The target is a thioesterase from Pseudomonadota, and this is its sequence: MISENFSKNICEKNLITQKRVVSPDFIDCNQHVSESSYYKIAIDVLQDLHRELGLNDCFSAEQTAPIVFSSNIEFFREVFVDEEITISVVLLPESINFRKWRRIFEIYNQAGELSAKIISQGAFFDLQTRKVKAPSLKLYEAFRSHNLLAVADIDK
The binder is a 66-residue miniprotein, and the design we started from reads: MKTPKQQFEELLAKLIKKYGGNKLFQKFHNHIMRRADEEGDLTDQDYIIMIKEFQDFIKILEKLLQ

Predicted structure:
Amino acid sequence: MISENFSKNICEKNLITQKRVVSPDFIDCNQHVSESSYYKIAIDVLQDLHRELGLNDCFSAEQTAPIVFSSNIEFFREVFVDEEITISVVLLPESINFRKWRRIFEIYNQAGELSAKIISQGAFFDLQTRKVKAPSLKLYEAFRSHNLLAVADIDK
Amino acid sequence: MKTPKQQFEELLAKLIKKYGGNKLFQKFHNHIMRRADEEGDLTDQDYIIMIKEFQDFIKILEKLLQ
């Protein structure tokens, strides 16, 4: 019983979420969010979180940037202009030193239904050497302390 | 003075003694060790991160066991 729900409970309890009202800028001619706009909305939220939580200062100070190698997007429901949506984001370590990670976005419509899910494979990148690197303990702790880093995904 | 590796080994030994029979702990332990094996040679920073990951997991585990 406990093991069956553990990874779900960890992810759900630790997820940071944001709400947005969908602006006309993201809408296609049918008055719903376009395929590419889901990804743009998610990235805008992530960029806002990086700024609000002081992560941009850490990235700058350490000459480090996150990079994405691949993304998979699944679409489940339409989202319309002026709808209030909820976006969640979390990183899951894919290496012990947090050099590599998966990033998971979930986008929920106003009714609370999952509308899109975006999974990206990525790493931290040294802007000086142009190579993948482990983040400093300071940067690791910044992600950990702000609930952007999941404790574990033990089902994977 | 203890190295991070020694600190991690001591922590892990204590946790196995207390929680080693718990199925969730076993899954988490296996998960972390798999990630460590995939990384190869581990640094002091890697052990520090592993300590923090186990500590965070145990806080969650203890809440679930209450």
């Amino acid at each position: 019983m406990i093991s069956e729900n553990f990874s779900k409970n960890i992810c759900e309890k630790n997820l940071i979420t944001q709400k947005r009202v969908v602006s006309p800028d993201f809408i296609d001619c049918n008055q719903h969010v376009s395929e590419s706009s889901y990804y743009k909305i998610a990235i805008d939220v992530l960029q806002d979180l990086h700024r609000e939580l002081g992560l941009n200062d850490c990235f700058s100070a350490e000459q480090t940037a996150p990079i994405v190698f691949s993304s998979n997007i699944e679409f489940f429901r339409e989202v319309f202009v002026d709808e209030e949506i909820t976006i969640s984001v979390v990183l899951l370590p894919e290496s012990i030193n947090f050099r590599k990670w998966r990033r998971i976005f979930e986008i929920y419509n106003q009714a609370g239904e999952l509308s899109a899910k975006i999974i990206s494979q990525g790493a931290f990148f040294d802007l000086q050497t142009r190579k993948v690197k482990a983040p400093s303990l300071k940067l690791y702790e910044a992600f950990r302390s702000h609930n952007l880093l999941a404790v574990a995904d033990i089902d994977k | 003075m203890k190295t991070p590796k020694q600190q991690f080994e001591e922590l892990l030994a204590k946790l196995i003694k207390k929680y080693g029979g718990n199925k969730l702990f076993q899954k988490f332990h296996n998960h972390i060790m798999r990630r460590a094996d995939e990384e190869g040679d581990l640094t002091d920073q890697d052990y520090i991160i592993m300590i923090k990951e186990f500590q965070d997991f145990i806080k969650i585990l203890e809440k679930l066991l209450q």
Every structure here was modelled, and whether a change helped, hurt or made no difference to binding was also decided by computation, not by experiment.

The first variant was F57Q, a change on the binder's helix 3. It was predicted to bind more weakly than the starting design, so the starting design stayed the baseline. F57 had rested against F6, an aromatic residue on one of the target's helices. With glutamine there, the model no longer placed the side chain reliably, so we can't describe a new contact. A likely reason is polarity: glutamine's amide is a poor substitute for an aromatic ring beside phenylalanine.

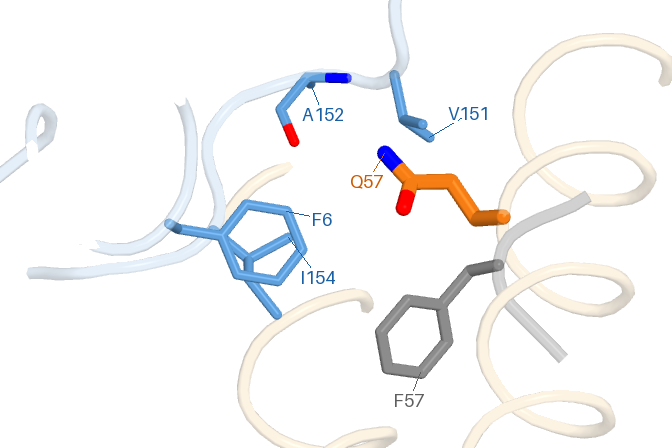
Close-up of F57Q near the target's F6, V151, A152 and I154, with the old side chain in gray, the new one in orange and the target's residues in blue. Here and below, any dashes link polar atoms that lie close in one sampled model; a bond that most other predictions lack is treated as absent in the text.

Next came D46T+K52L, two changes on helix 3. This variant was predicted to bind more tightly, and it became the new baseline. D46 had come only faintly near the target's N97, while T46 settled against I96. K52 had touched Y140 and R144 and paired its charge with E141, but it also put a positive charge close to the positive R144. L52 kept the contacts with Y140 and R144 and gave up the salt bridge. Losing that repulsion may have been worth more than losing the salt bridge, though the two changes were never tried apart.

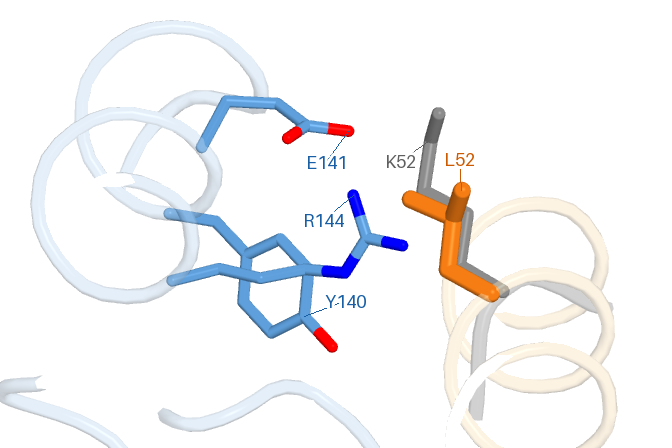
Close-up of K52L with the target's Y140, E141 and R144.

From that baseline we tried L52D+K63F, again on helix 3. The prediction was much weaker binding, and the baseline did not move. L52 had been lying against Y140 and R144, and K63 had no lasting contact with the target. Neither new side chain was placed dependably. The more plausible culprit is D52, since a short, charged side chain can't supply the nonpolar surface that leucine offered to Y140. Still, K63F came along with it, so its share is unknown.

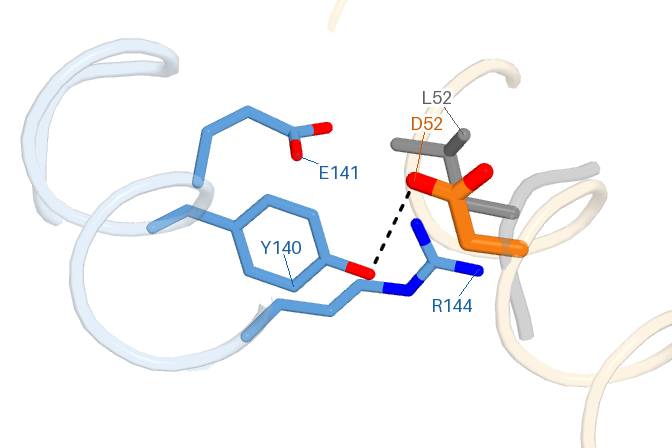
Close-up of L52D with the target's Y140, E141 and R144.

The variant after that was I49Q+L52I. It too was predicted to bind much more weakly, and the baseline was kept. I49, on helix 3, had touched the target's N97, L137 and Y140, and L52 had its usual neighbors, Y140 and R144. The model lost a clear position for both replacements. Glutamine is polar where isoleucine had met L137, which may explain part of the drop. L52I is harder to read, because leucine and isoleucine are equally greasy and differ only in shape.

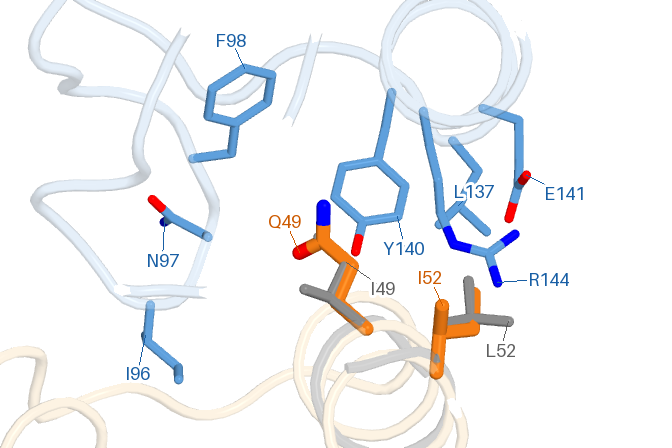
Close-up of I49Q and L52I with the target's I96, N97, F98, L137, Y140, E141 and R144.

L24F+Q45M joined a change on helix 2 to one on helix 3. Binding was predicted to be much weaker, so the baseline stood. L24 had been in contact with the target's F6. Q45 had touched L137, and its side chain had made a hydrogen bond to the backbone of P135. Neither F24 nor M45 could be placed with any certainty. Methionine has no amide with which to replace glutamine's hydrogen bond, and that could have cost binding, but L24F may have contributed as well.

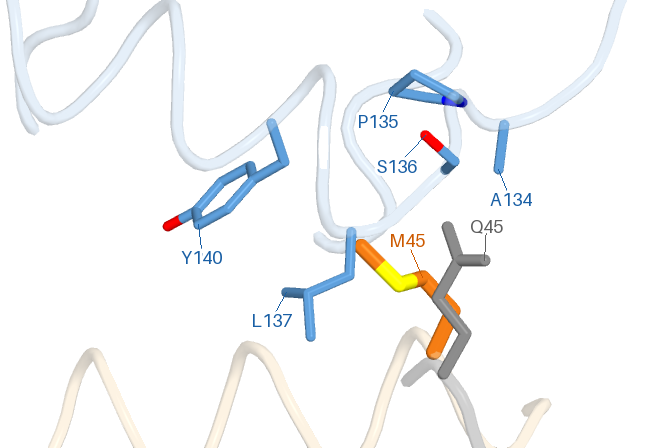
Close-up of Q45M with the target's A134, P135, S136, L137 and Y140.

With L64F, near the end of helix 3, predicted binding hardly moved, and the baseline was retained. L64 had touched the target's F6. F64 kept that contact and added I2, and the neighboring L61 of the binder also came up against F6. The simplest inference is that one nonpolar side chain had replaced another on a nonpolar patch. The extra contacts brought no visible gain in the prediction.

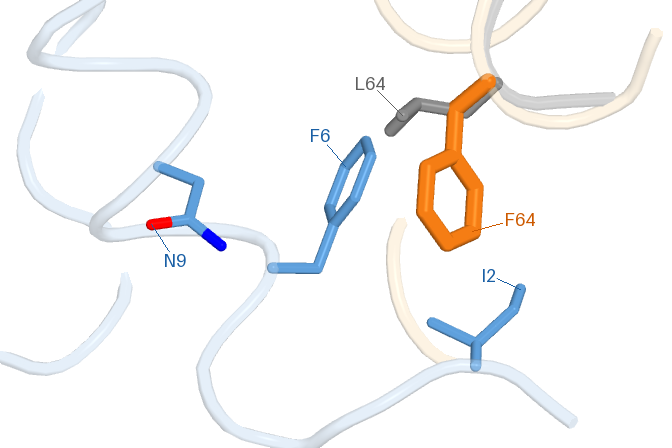
Close-up of L64F with the target's I2, F6 and N9.

The F28W variant, on helix 2, was likewise predicted to bind about as tightly as the baseline, which therefore stayed in place. F28 had sat against V151, A152 and I154, on a loop of the target. W28 touched the same three residues. Both side chains are large, aromatic and mostly nonpolar, which probably explains why the swap was neutral.

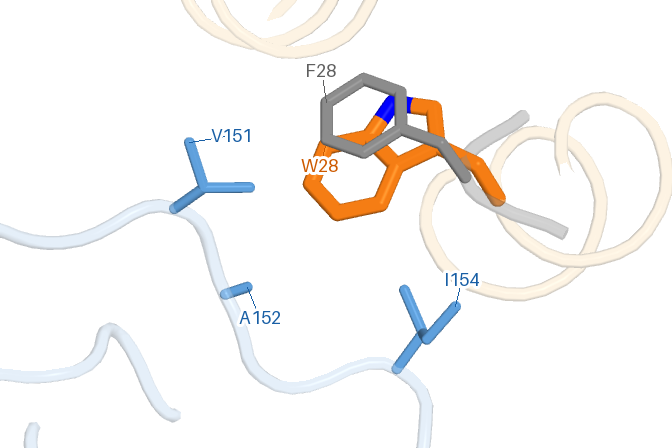
Close-up of F28W with the target's V151, A152 and I154.

F28 changed again in F28L+E39L, both on helix 2. This time the prediction was much weaker binding, and we kept the baseline. F28 had its three loop neighbors, as before. E39 had touched I96, hydrogen-bonded to N97 and formed a salt bridge with the target's R99. Neither leucine had a dependable position in the model. Leucine carries no charge, so it could not have kept the pairing with R99, and that is a reasonable suspect. The loss of the aromatic ring at 28 is another, and this variant can't separate them.

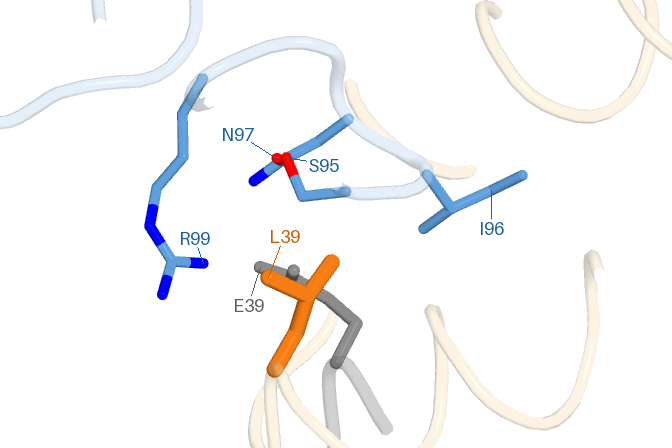
Close-up of E39L with the target's S95, I96, N97 and R99.

E53Y was a single change in the middle of helix 3. It was predicted to bind more tightly, and it became the new baseline. E53 had come only weakly near I96, Y140 and V151. Y53 lay against P93, I96 and Y140, and its side chain also made a hydrogen bond to the backbone of I96. Elsewhere, T46 picked up N97, while I60 let go of V151. The inference is that tyrosine suited this spot because it could offer the target both an aromatic ring and a hydroxyl group.

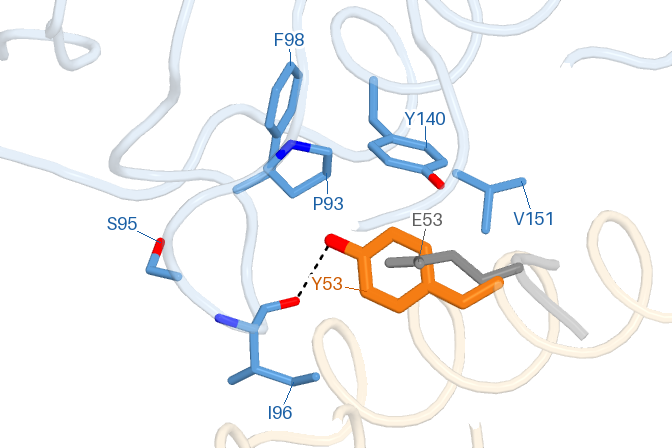
Close-up of E53Y with the target's P93, S95, I96, F98, Y140 and V151.

T46D+Y53M then altered two helix 3 positions that had already changed once. The variant was predicted to bind more weakly, so the baseline held. D46 gave up I96 but hydrogen-bonded to N97. M53 still touched P93, I96 and Y140, and added N97, but the hydrogen bond to the I96 backbone was gone. Further off, H31 and D56 gained hydrogen bonds, to the P93 backbone and to Y140, while F28, R35 and Q45 each lost a contact. Methionine has no hydroxyl to replace tyrosine's, which may be part of the cost. T46D may be another part.

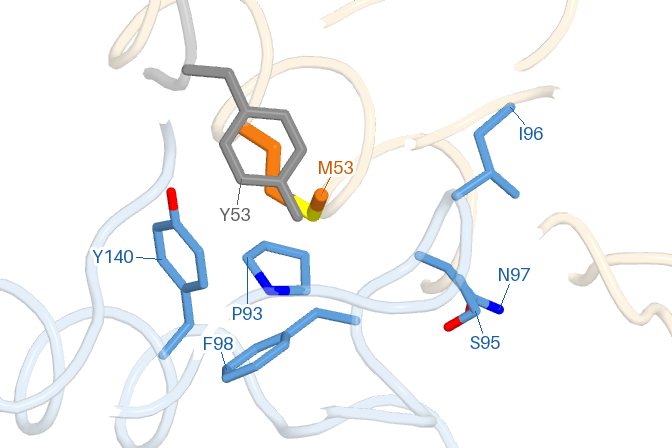
Close-up of Y53M with the target's P93, S95, I96, N97, F98 and Y140.

K59R, also on helix 3, left predicted binding essentially unchanged, and the baseline carried on. K59 had held a positive charge close to the target's positive R144, and R59 did exactly the same. Since the charge was preserved, a neutral result is no surprise. The variant doesn't tell us what removing that charge would do.

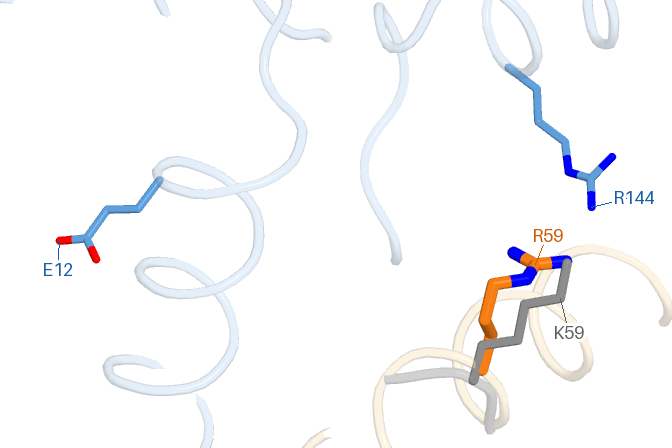
Close-up of K59R with the target's E12 and R144.

Three positions earlier on the same helix, D56K reversed a charge. It was predicted to bind much more weakly, and the baseline was left alone. D56 had touched R144 and formed a salt bridge with it. K56 had no reliable position in the model. Here the change stood alone, and the inference is direct: a favorable pairing of opposite charges was replaced by a positive residue facing another positive residue.

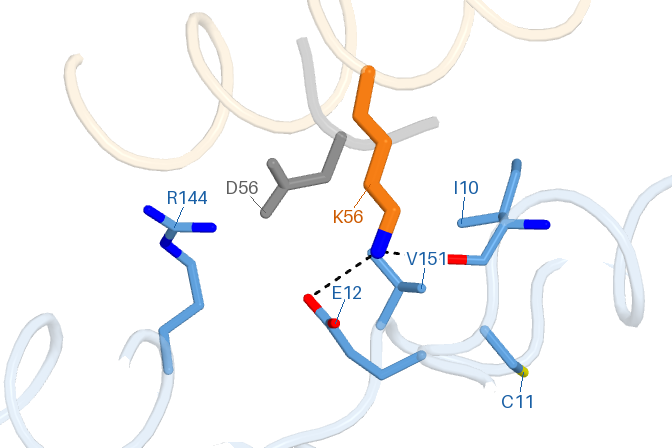
Close-up of D56K with the target's I10, C11, E12, R144 and V151.

L24E+R35L put two changes on helix 2. Together they were predicted to bind more tightly, and this variant became the new baseline. L24 had been touching the target's I2, and E24 moved to F6. R35 had touched E94 and I96, with a salt bridge to E94 and a side-chain hydrogen bond to that residue's backbone. L35 gave up both polar links and lay against S95 and I96. Around it, A36 came into contact with I96 and E39 gained a hydrogen bond to N97, while F28 lost I154 and I32 lost I96. Leucine may simply be a better match for the nonpolar I96, but the contacts don't clearly explain the gain, and we can't say which change earned it.

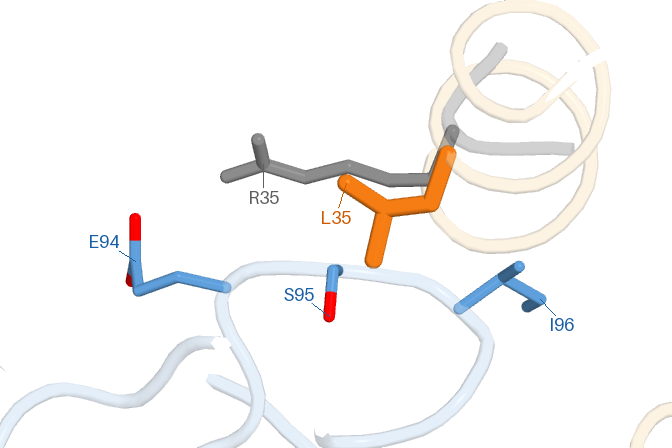
Close-up of R35L with the target's E94, S95 and I96.

L52Y+Y53W changed two neighbors on helix 3. The variant was predicted to bind much more weakly, and the baseline stayed. Y52 actually kept Y140 and R144 and added E141, including a hydrogen bond. W53 held on to P93, touched A152 and hydrogen-bonded to Y140, but it lost I96 altogether, both the packing and the hydrogen bond to its backbone. That loss at I96 is one possible reason. The size of the drop is not fully explained by the contacts, and the part played by L52Y remains open.

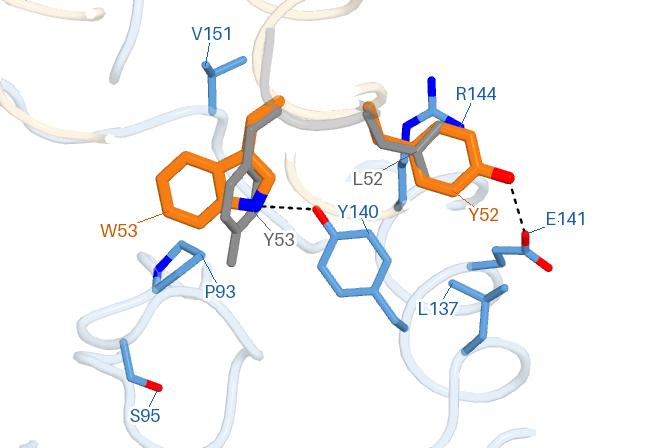
Close-up of L52Y and Y53W with the target's P93, S95, L137, Y140, E141, R144 and V151.

In F28K+F57Y, one change fell on helix 2 and one on helix 3. Much weaker binding was predicted, so the baseline was unchanged. F28 had been against V151 and A152. K28 left both and formed a salt bridge with the target's D153 instead. Y57 stayed in contact with F6, just as F57 had. Y53 also lost its contact and its hydrogen bond at I96. A charged lysine is a poor replacement for an aromatic ring on that nonpolar stretch, which may account for much of the loss, though F57Y was not tested alone.

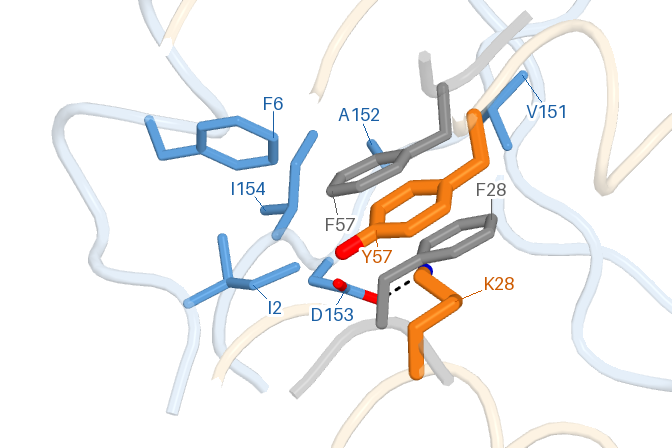
Close-up of F28K and F57Y with the target's I2, F6, V151, A152, D153 and I154.

A36L+E39N returned to helix 2. It was predicted to bind much more weakly, and the baseline was kept. L36 touched I96 just as A36 had. The clearer difference was at 39, where glutamate had touched I96, hydrogen-bonded to N97 and paired with R99. N39 only grazed S95, I96 and R99. Asparagine is neutral, so the salt bridge could not survive, and that is a sensible inference for the loss. The extra bulk of L36 can't be excluded.

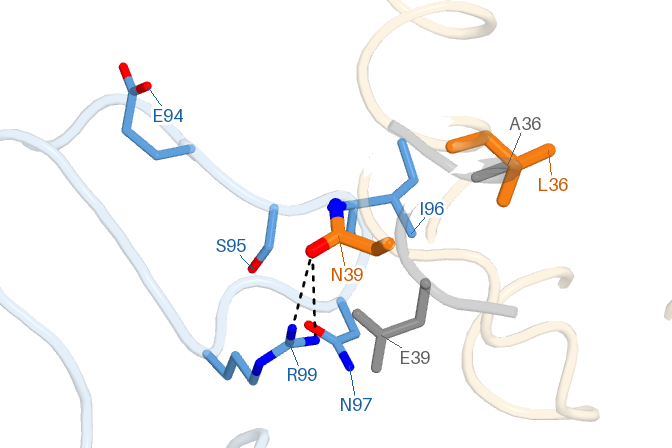
Close-up of A36L and E39N with the target's E94, S95, I96, N97 and R99.

Y53A, finally, tested helix 3's tyrosine by itself. It was predicted to bind more weakly, and the baseline stayed as it was. Y53 had touched P93, I96 and Y140 and hydrogen-bonded to the I96 backbone, whereas A53 had no lasting contact with the target. Alanine has neither the ring nor the hydroxyl, and small gains by I32 and F57 evidently did not make up for them.

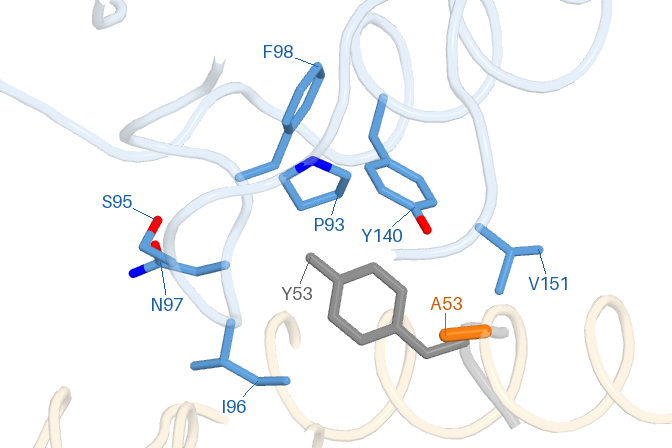
Close-up of Y53A with the target's P93, S95, I96, N97, F98, Y140 and V151.

That leaves the L24E+R35L variant as the best overall, carrying D46T, K52L and E53Y from earlier. It was predicted to bind much more tightly than the starting design, and its sequence is: MKTPKQQFEELLAKLIKKYGGNKEFQKFHNHIMRLADEEGDLTDQTYIIMILYFQDFIKILEKLLQ

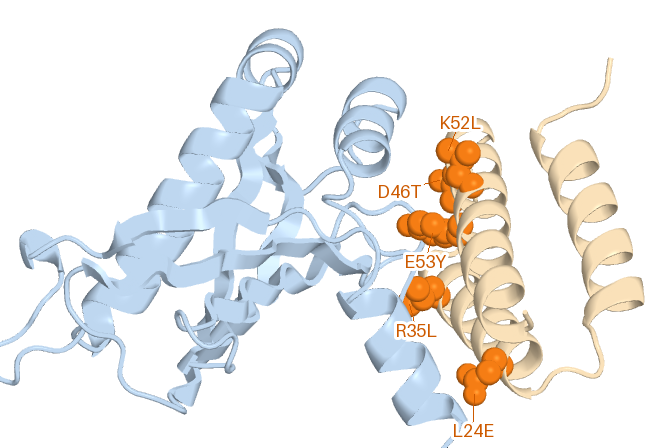
The whole final complex, with the target in pale blue, the binder in pale orange and the side chains that differ from the start as orange spheres.

So what does this target seem to want from a binder? The predictions favor a tyrosine at 53, the best-supported lesson here: putting it in helped, and cutting it back to alanine hurt. Its ring meets P93, I96 and Y140, and its side chain bonds to the I96 backbone. They also favor a negative charge at 56, facing R144, and advise against a positive one.

At 57 they favor an aromatic residue against F6 over a polar glutamine; tyrosine there remains unresolved. At 28, phenylalanine and tryptophan looked interchangeable beside V151 and A152, while leucine and lysine appeared only in losing pairs. Position 64 accepted either leucine or phenylalanine, and 59 either lysine or arginine.

Other lessons are softer because changes came together. Glutamate at 39, paired with R99, looks worth keeping, since both variants that removed it were predicted to be much weaker. Leucine at 52, beside Y140 and R144, fared better than anything else tried, but always with a partner change. Isoleucine at 49 and glutamine at 45 are sensible to keep for the same kind of reason. Leucine at 35, against I96, came in with glutamate at 24, and their separate worth is unknown.

In short, the predictions favor nonpolar and aromatic side chains over F6, I96, L137 and Y140, with negative charges kept for R99 and R144. What they warn against is placing polar groups on the greasy patches or a new positive charge beside R144.